Biochemist: Which surface of the target, a muramidase, does this nanobody cover? Numbering runs sequentially along each chain, without an antibody scheme.

Target: MNKQQLLDLVVRPTLAEIPNGPSGETAIMMIIAHESRRGEFLKQWPTGPAWGLIQMEVKTHDDTWLHGDSIWDNARTLGIIGTDDIPPPHYSRLAWDLRYNVFMARQRLFMKPGALPTDLARLSRYLKKHWNSVGGAASETSYMDDYLKW

Starting nanobody: QVQLQESGGGLVQPGGSLRLSCAASGFTFGDYPMYWVRQAPEKGLEWVSTIISKKNKTYYKDSVKGRFTVSRDNAKNTLYLQMNSLKPEDAAQYYCAKVTGWDPDGGLIIDSRGQGTQVTVSS

Structure prediction before any mutation:
Amino acid sequence: MNKQQLLDLVVRPTLAEIPNGPSGETAIMMIIAHESRRGEFLKQWPTGPAWGLIQMEVKTHDDTWLHGDSIWDNARTLGIIGTDDIPPPHYSRLAWDLRYNVFMARQRLFMKPGALPTDLARLSRYLKKHWNSVGGAASETSYMDDYLKW
Amino acid sequence: QVQLQESGGGLVQPGGSLRLSCAASGFTFGDYPMYWVRQAPEKGLEWVSTIISKKNKTYYKDSVKGRFTVSRDNAKNTLYLQMNSLKPEDAAQYYCAKVTGWDPDGGLIIDSRGQGTQVTVSS
Repeated sequence: MNKQQLLDLVVRPTLAEIPNGPSGETAIMMIIAHESRRGEFLKQWPTGPAWGLIQMEVKTHDDTWLHGDSIWDNARTLGIIGTDDIPPPHYSRLAWDLRYNVFMARQRLFMKPGALPTDLARLSRYLKKHWNSVGGAASETSYMDDYLKW
Repeated sequence: QVQLQESGGGLVQPGGSLRLSCAASGFTFGDYPMYWVRQAPEKGLEWVSTIISKKNKTYYKDSVKGRFTVSRDNAKNTLYLQMNSLKPEDAAQYYCAKVTGWDPDGGLIIDSRGQGTQVTVSS
């Protein structure tokens, strides 16, 4: 997936409509770069419970809607849900809705402690600690390395 | 096992008021958002209101805003719906629900609901 197009057409416009700090765009791009190999797959490969560009597990998706204080209001602001819609949307929306991936990743990060670091190496360590929902070989630099080689 | 039991329905004149209750058991009530939905004869389920578990955040269908108030008492495992200024279009079977999600095609996916309580509005 083209890095600059995803940033300019999807990530930046989505985050501009909701509360977001100075590192939010980069954090979302790092997650996508690492979790789905820059958008190479939309479902956990070869198998598993993770969905979308951000590789969010079903239980994490549902937990974010259950406990996020502003998620309903932010979703309505973005038009992700209408005023008469009942949250949450079905988790399979992560497979076909690019804005929903950005939104859900940002809402999940709001639930994590501290502000998002502005330095790339520190942000990569932050994501390893607080985002990494699937174990394995990911290192403190994996998010940064995957982002930079994009 | 999740159990939900609604009560407080009845017959009321237009402009009248009712207070619905929902007794919950079989799950940690205070950890979950709770939903009111309704069903008129020969119609599908319609969302009415939601109350979030931790922050007293409430959400309403536009047609009931300002008339209905959802509340909860986590110590009593009870959900409430205060309905004021009732209209004929509010007549329905009312259910409290623990909702699993939303079908992309617009369908409500309910984890559990009770048997419901009937609200009838007639002159």

Structural biologist: A mostly helical patch from target D62 to R76, plus a nearby stretch, mostly loop, from T83 to Y91. Every structure and effect on binding here is computed, not measured.

Biochemist: The first step is I52K+K55R, in the binder's CDR2. Does it attach better than before?

Structural biologist: The start has no reliable placement, so its contacts are unknown. Predicted attachment is far better, and this becomes the working design. K52 hydrogen-bonds to the backbone of target W65, L66 and G68 and rests against W72, while R55 finds no lasting partner. Lysine's amine suits a cluster of backbone carbonyls, though this step doesn't separate the replacements.

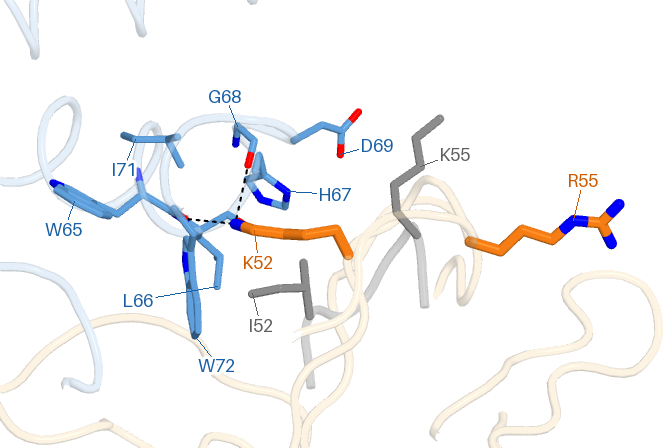
I52K+K55R near target W65, L66, G68 and W72, with old side chains gray, new ones orange and target residues blue. Dashes in these pictures mark polar contacts in a single prediction; the text goes by what most predictions agree on, which may be fewer bonds.

Biochemist: K52W replaces that backbone-bonding lysine. Is it a worse binder?

Structural biologist: Yes, far worse in prediction, with no dependable pose. Tryptophan probably cannot reproduce the amine's bonds, and may be too bulky.

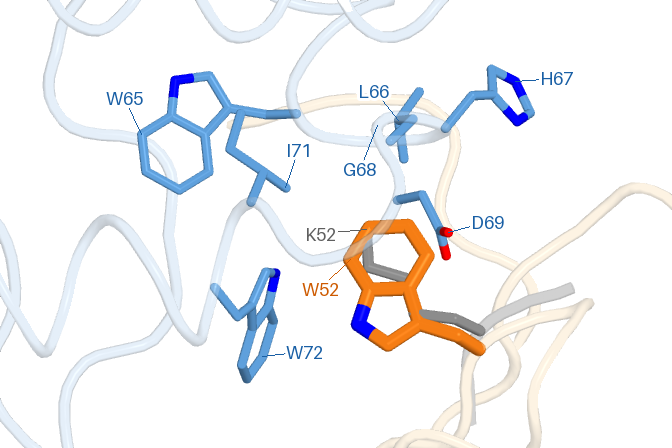
K52W beside target W65, L66, G68 and W72.

Biochemist: Does K52L+P104E improve binding, or is it a liability?

Structural biologist: It removes the same lysine and a CDR3 proline lying against target H90. It's a large predicted liability, leaving the placement uncertain. Leucine's side chain cannot hydrogen-bond, but the glutamate may also contribute.

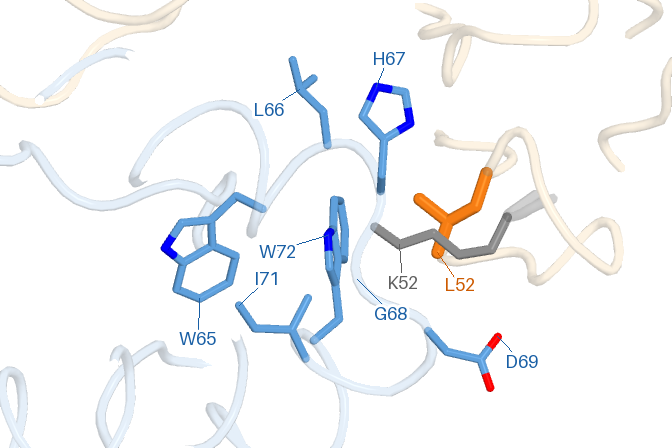
K52L beside target W65, L66, G68 and W72.

Biochemist: Would swapping the working design for the W102F variant be an improvement?

Structural biologist: W102, in CDR3, contacts target D62, W65, L66, P87 and P88. The swap is a predicted improvement and is carried forward. Phenylalanine keeps all those partners except P87. The smaller ring may fit more comfortably, though the contacts alone don't explain the gain.

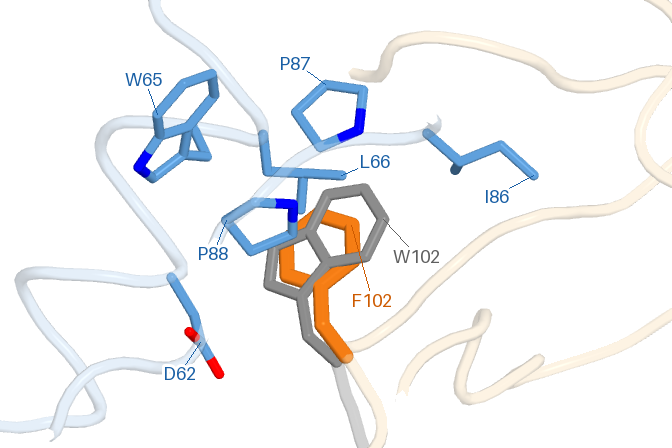
W102F among target D62, W65, L66, P87 and P88.

Biochemist: After K54H+T100S, does the binder attach better?

Structural biologist: Binder K54 leans on target D69, and T100 has no stable contact. Modelled attachment is about as before, so neither replacement is kept. H54 grazes target H67 and D69, and S100 stays unengaged, suggesting little depends on either original side chain.

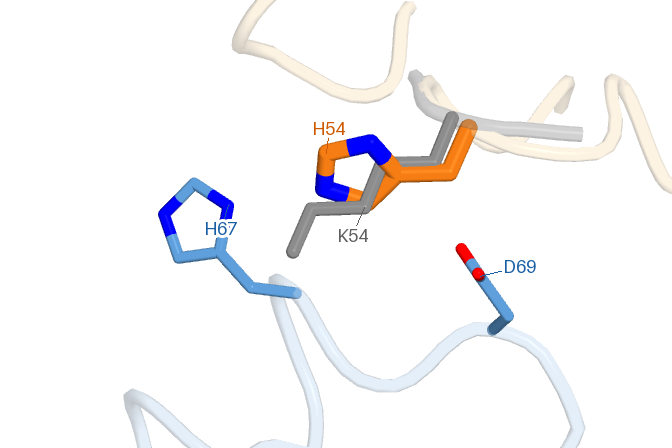
K54H near target H67 and D69.

Biochemist: Is the binder worse after Y35V+K54A+Y59W+T100Q?

Structural biologist: Besides K54 and T100, this changes Y35 in CDR1, which brushes target L66 and W72, and Y59 in CDR2. Y59 lies against target W72 and D73, hydrogen-bonding to D73 and the D69 backbone. Predicted binding is far worse, and no convincing pose emerges. Losing the Y59 hydroxyl is a plausible cause, but it isn't isolated.

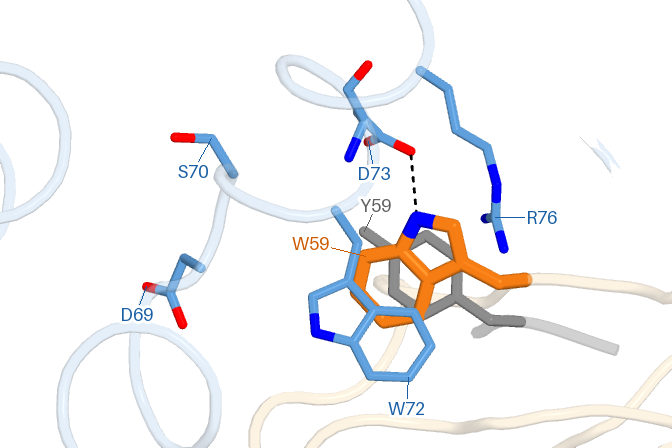
Y59W near target D69, W72 and D73.

Biochemist: Does P33N+Y59D help, or is it a liability?

Structural biologist: P33, in CDR1, sits against target L66, and Y59 makes the bonds just described. The pair is a severe computed liability, without a trustworthy placement. Aspartate removes the ring and may repel target D69 and D73, while asparagine may weaken a nonpolar contact.

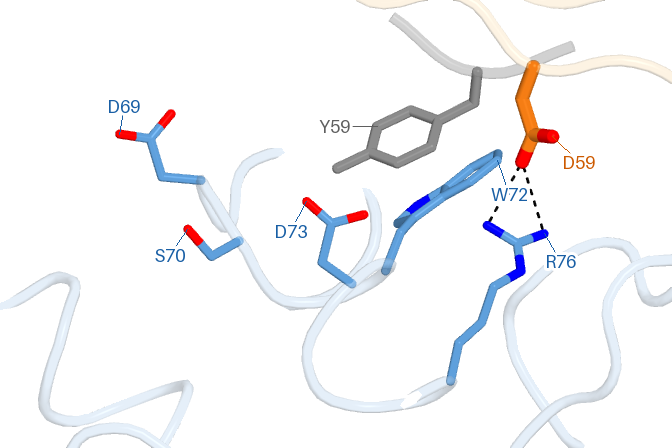
Y59D near target D69, W72 and D73.

Biochemist: Would moving to R55K+V99F improve our hit?

Structural biologist: Binder R55 now skims target D69, and V99 in CDR3 touches L66. No, it's a large predicted setback. K55 forms a salt bridge with target D69, and F99 reaches P88 as well as L66, but the binder shifts. Its D31 and Y32 lose target H67, and K52 loses W72. The larger side chain at 99 may push it out of position.

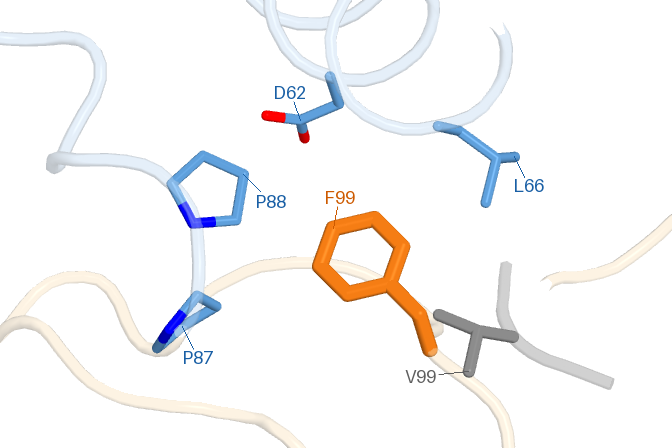
V99F near target L66 and P88.

Biochemist: Does D111E make it attach better?

Structural biologist: D111, in the binder's CDR3, has no persistent target contact. Predicted attachment is about the same, and the working design stands. Glutamate also finds no partner, which probably explains the indifference.

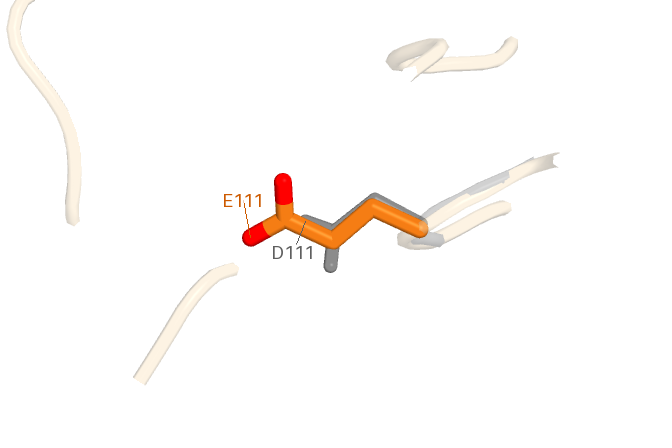
D111E, with no target residue close enough to draw.

Biochemist: Is Y32Q+K57H+Y59I+F102Y worse than the working design?

Structural biologist: Binder Y32 touches target H67, while K57 touches D69 and forms a salt bridge with D73. Binder Y59 bonds to those same aspartates, and F102 sits by target L66 and P88. Yes, it's expected to bind far worse. Q32 disengages, H57 trades the salt bridge for a hydrogen bond, and I59 keeps only target W72. Y102 gains a bond to the target W65 backbone, but binder D31 loses H67, and T50 and K52 lose W72. The combined losses probably outweigh that gain.

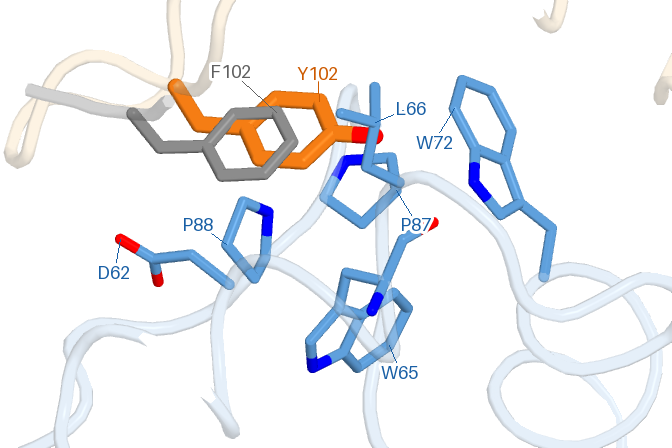
F102Y among target W65, L66, P87 and P88.

Biochemist: Is K54H alone, replacing the lysine against target D69, a help or a liability?

Structural biologist: Neither; it's neutral in prediction and isn't kept. Histidine also rests on target D69, so that contact apparently doesn't require lysine.

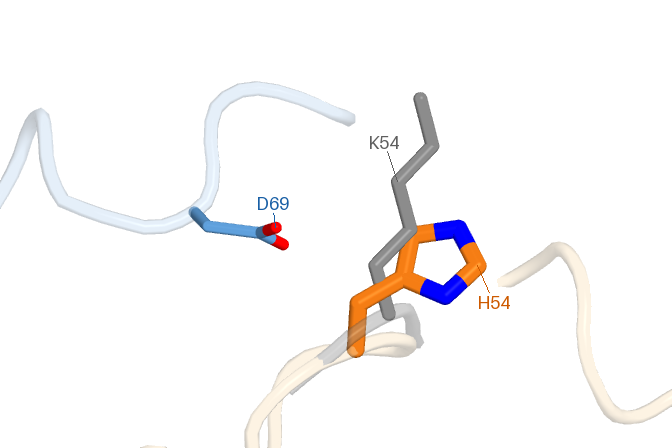
K54H beside target D69.

Biochemist: Would switching to K52S+R55E+Y59D+P104N be an improvement?

Structural biologist: Binder K52 and Y59 bond to the target backbone, while R55 and P104 lightly touch target D69 and H90, respectively. It's a major predicted setback, with no reliable pose. Removing those bonding groups while adding acids near an acidic surface could explain it.

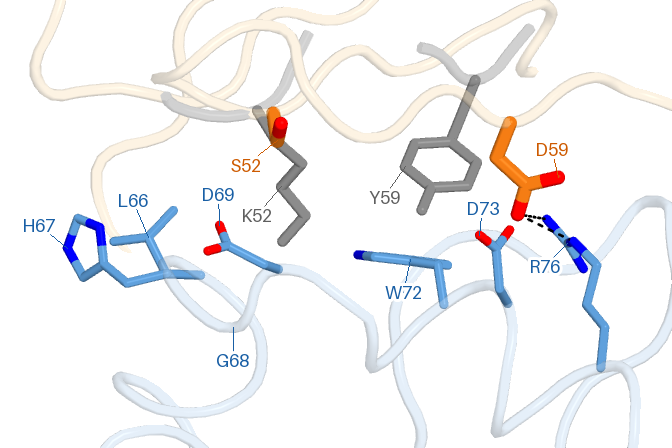
K52S+Y59D near target L66, G68, D69, W72 and D73.

Biochemist: With K52T in place of the lysine that grips the target backbone, does it attach better?

Structural biologist: No, it's predicted to attach less well. T52 only grazes target D69. Threonine can hydrogen-bond, but is probably too short to reach the carbonyls.

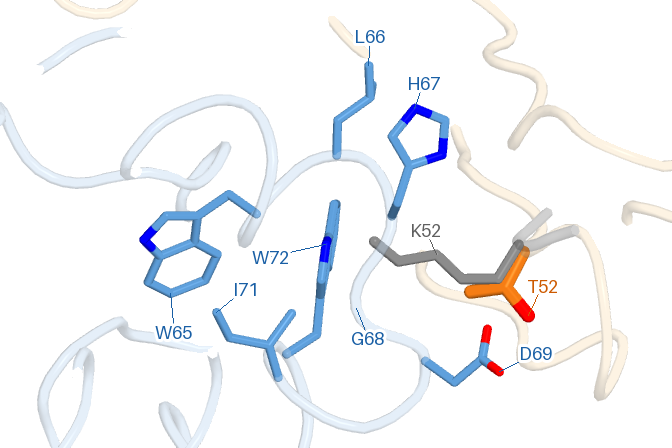
K52T near target W65, L66, G68 and D69.

Biochemist: Does Y32F+Y35R+K52D+Y59K make a worse binder?

Structural biologist: Binder Y32 meets target H67, Y35 brushes L66 and W72, and K52 and Y59 both contact W72 and the target backbone. Yes, computed binding is far worse, and the placement is unresolved. Aspartate is a poor partner for carbonyl oxygens, though any of these replacements may contribute.

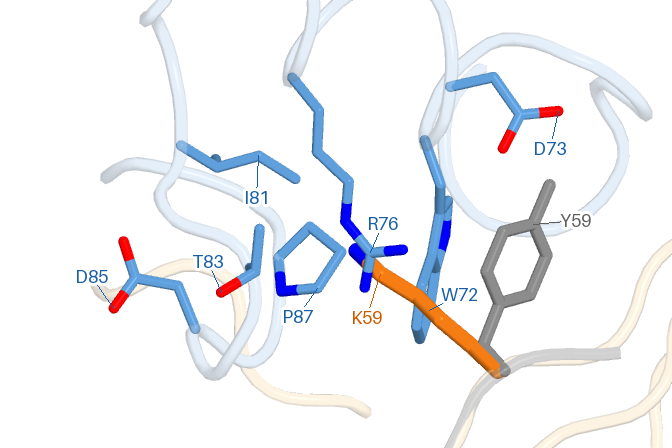
Y59K near target W72, D73 and R76, with the variant laid onto the earlier design's pose.

Biochemist: Does R55K+N56G+T100S+D111E improve binding, or is it a liability?

Structural biologist: Binder R55 skims target D69, and the others have no regular partner. It improves predicted binding and becomes the working design. K54 and K55 now hydrogen-bond to target D69 through their backbones, G56 brushes it, and K52 settles against it. Binder K57 gains target S70, while S100 and E111 remain unengaged. Glycine may let CDR2 turn more snugly around D69, but no variant isolates it.

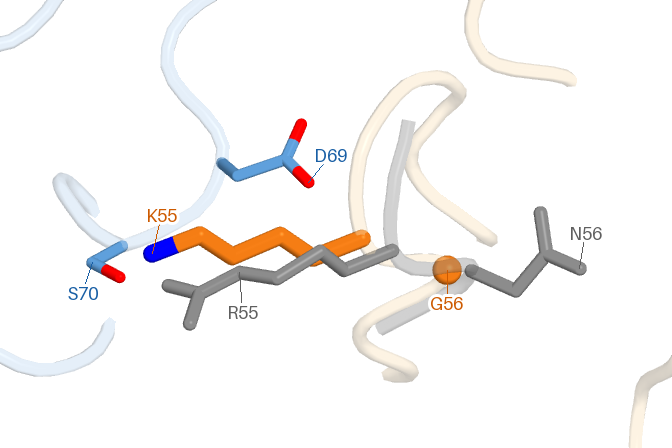
R55K+N56G near target D69 and S70.

Biochemist: Would trading that for K52M+K54N+Y59W+F102Q improve our hit?

Structural biologist: Binder K52 holds the target backbone, K54 bonds to D69, Y59 spans D69, W72, D73 and R76, and F102 meets target D62, L66 and P88. No, it's a large modelled setback, and the binder sits differently. M52 moves to target D62, L66 and P88, N54 grazes D63 and L66, W59 lies along W72 and D85 to P88, and Q102 bonds to H90. These contacts apparently cannot make up for the CDR2 network.

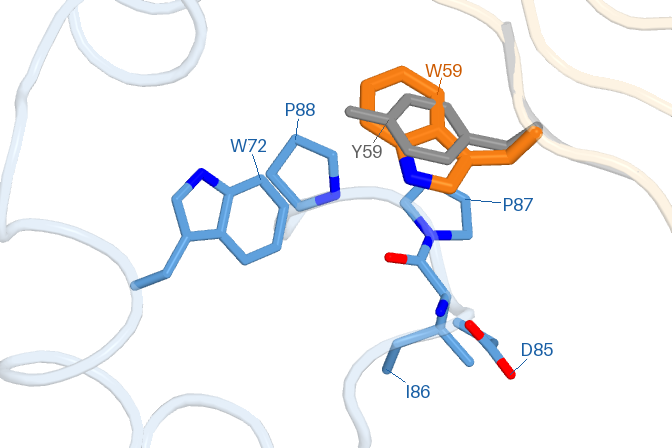
Y59W near target W72 and D85 to P88, with the old binder laid onto the new pose.

Biochemist: Is the binder worse after K52F?

Structural biologist: Besides its backbone bonds, K52 now lies against target G68, D69 and W72. Yes, predicted binding is worse. F52 keeps that packing and adds target H67, but makes no hydrogen bonds. Binder G56 and K57 gain contact with target D69, yet K54 loses its bond to D69, Y59 its bond to D73, and K57 its contact with S70. Packing seems an incomplete substitute for the amine.

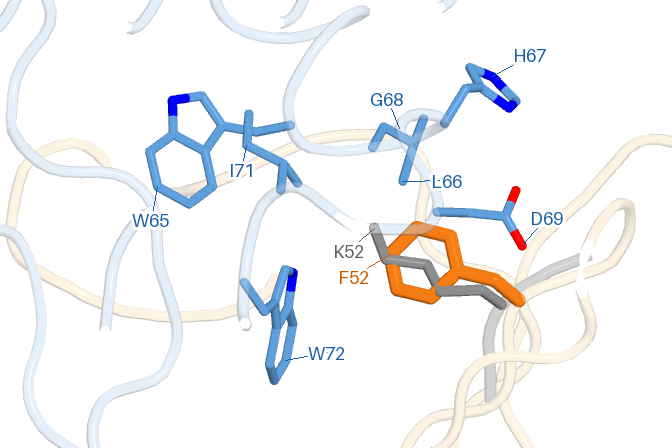
K52F near target H67, G68, D69 and W72.

Biochemist: Which design comes out best overall?

Structural biologist: The one carrying I52K+N56G+T100S+W102F+D111E, with position 55 back to lysine. It has a confidently modelled interface and is predicted to bind far better than the start.

Its sequence: QVQLQESGGGLVQPGGSLRLSCAASGFTFGDYPMYWVRQAPEKGLEWVSTIKSKKGKTYYKDSVKGRFTVSRDNAKNTLYLQMNSLKPEDAAQYYCAKVSGFDPDGGLIIESRGQGTQVTVSS

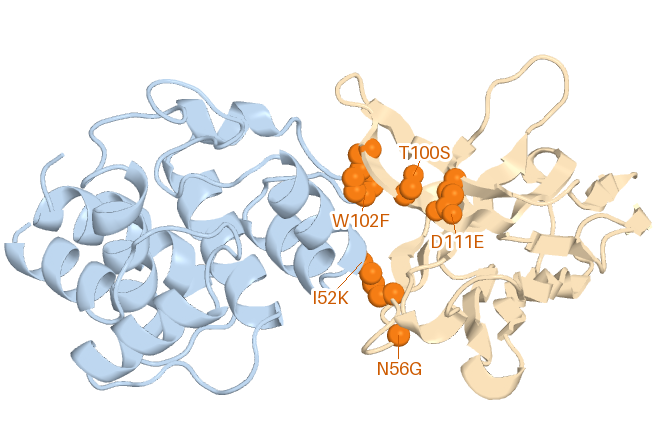
The whole final complex, target pale blue and binder pale orange, with side chains that differ from the start as orange spheres.

Biochemist: What does this target want from a binder?

Structural biologist: The predictions favor lysine at binder position 52, reaching the backbone of target W65, L66 and G68. Tryptophan, threonine and phenylalanine each do worse there on their own. They also favor tyrosine at 59, against target W72 and D73, although it is only ever replaced alongside other residues. Between them, the best design has a glycine-containing turn that offers backbone bonds to target D69, and a lysine at 57 pairing with D73.

At binder 102, phenylalanine is preferred to tryptophan, joining the compact P33 and V99 around target L66. Binder Y32 covers target H67, and W47 and L108 cover I86. Binder positions 54, 100 and 111 tolerate the mild replacements tried. Above all, the predictions argue against losing K52 and, less certainly, against bulk at 99 or new acids facing target D69 and D73.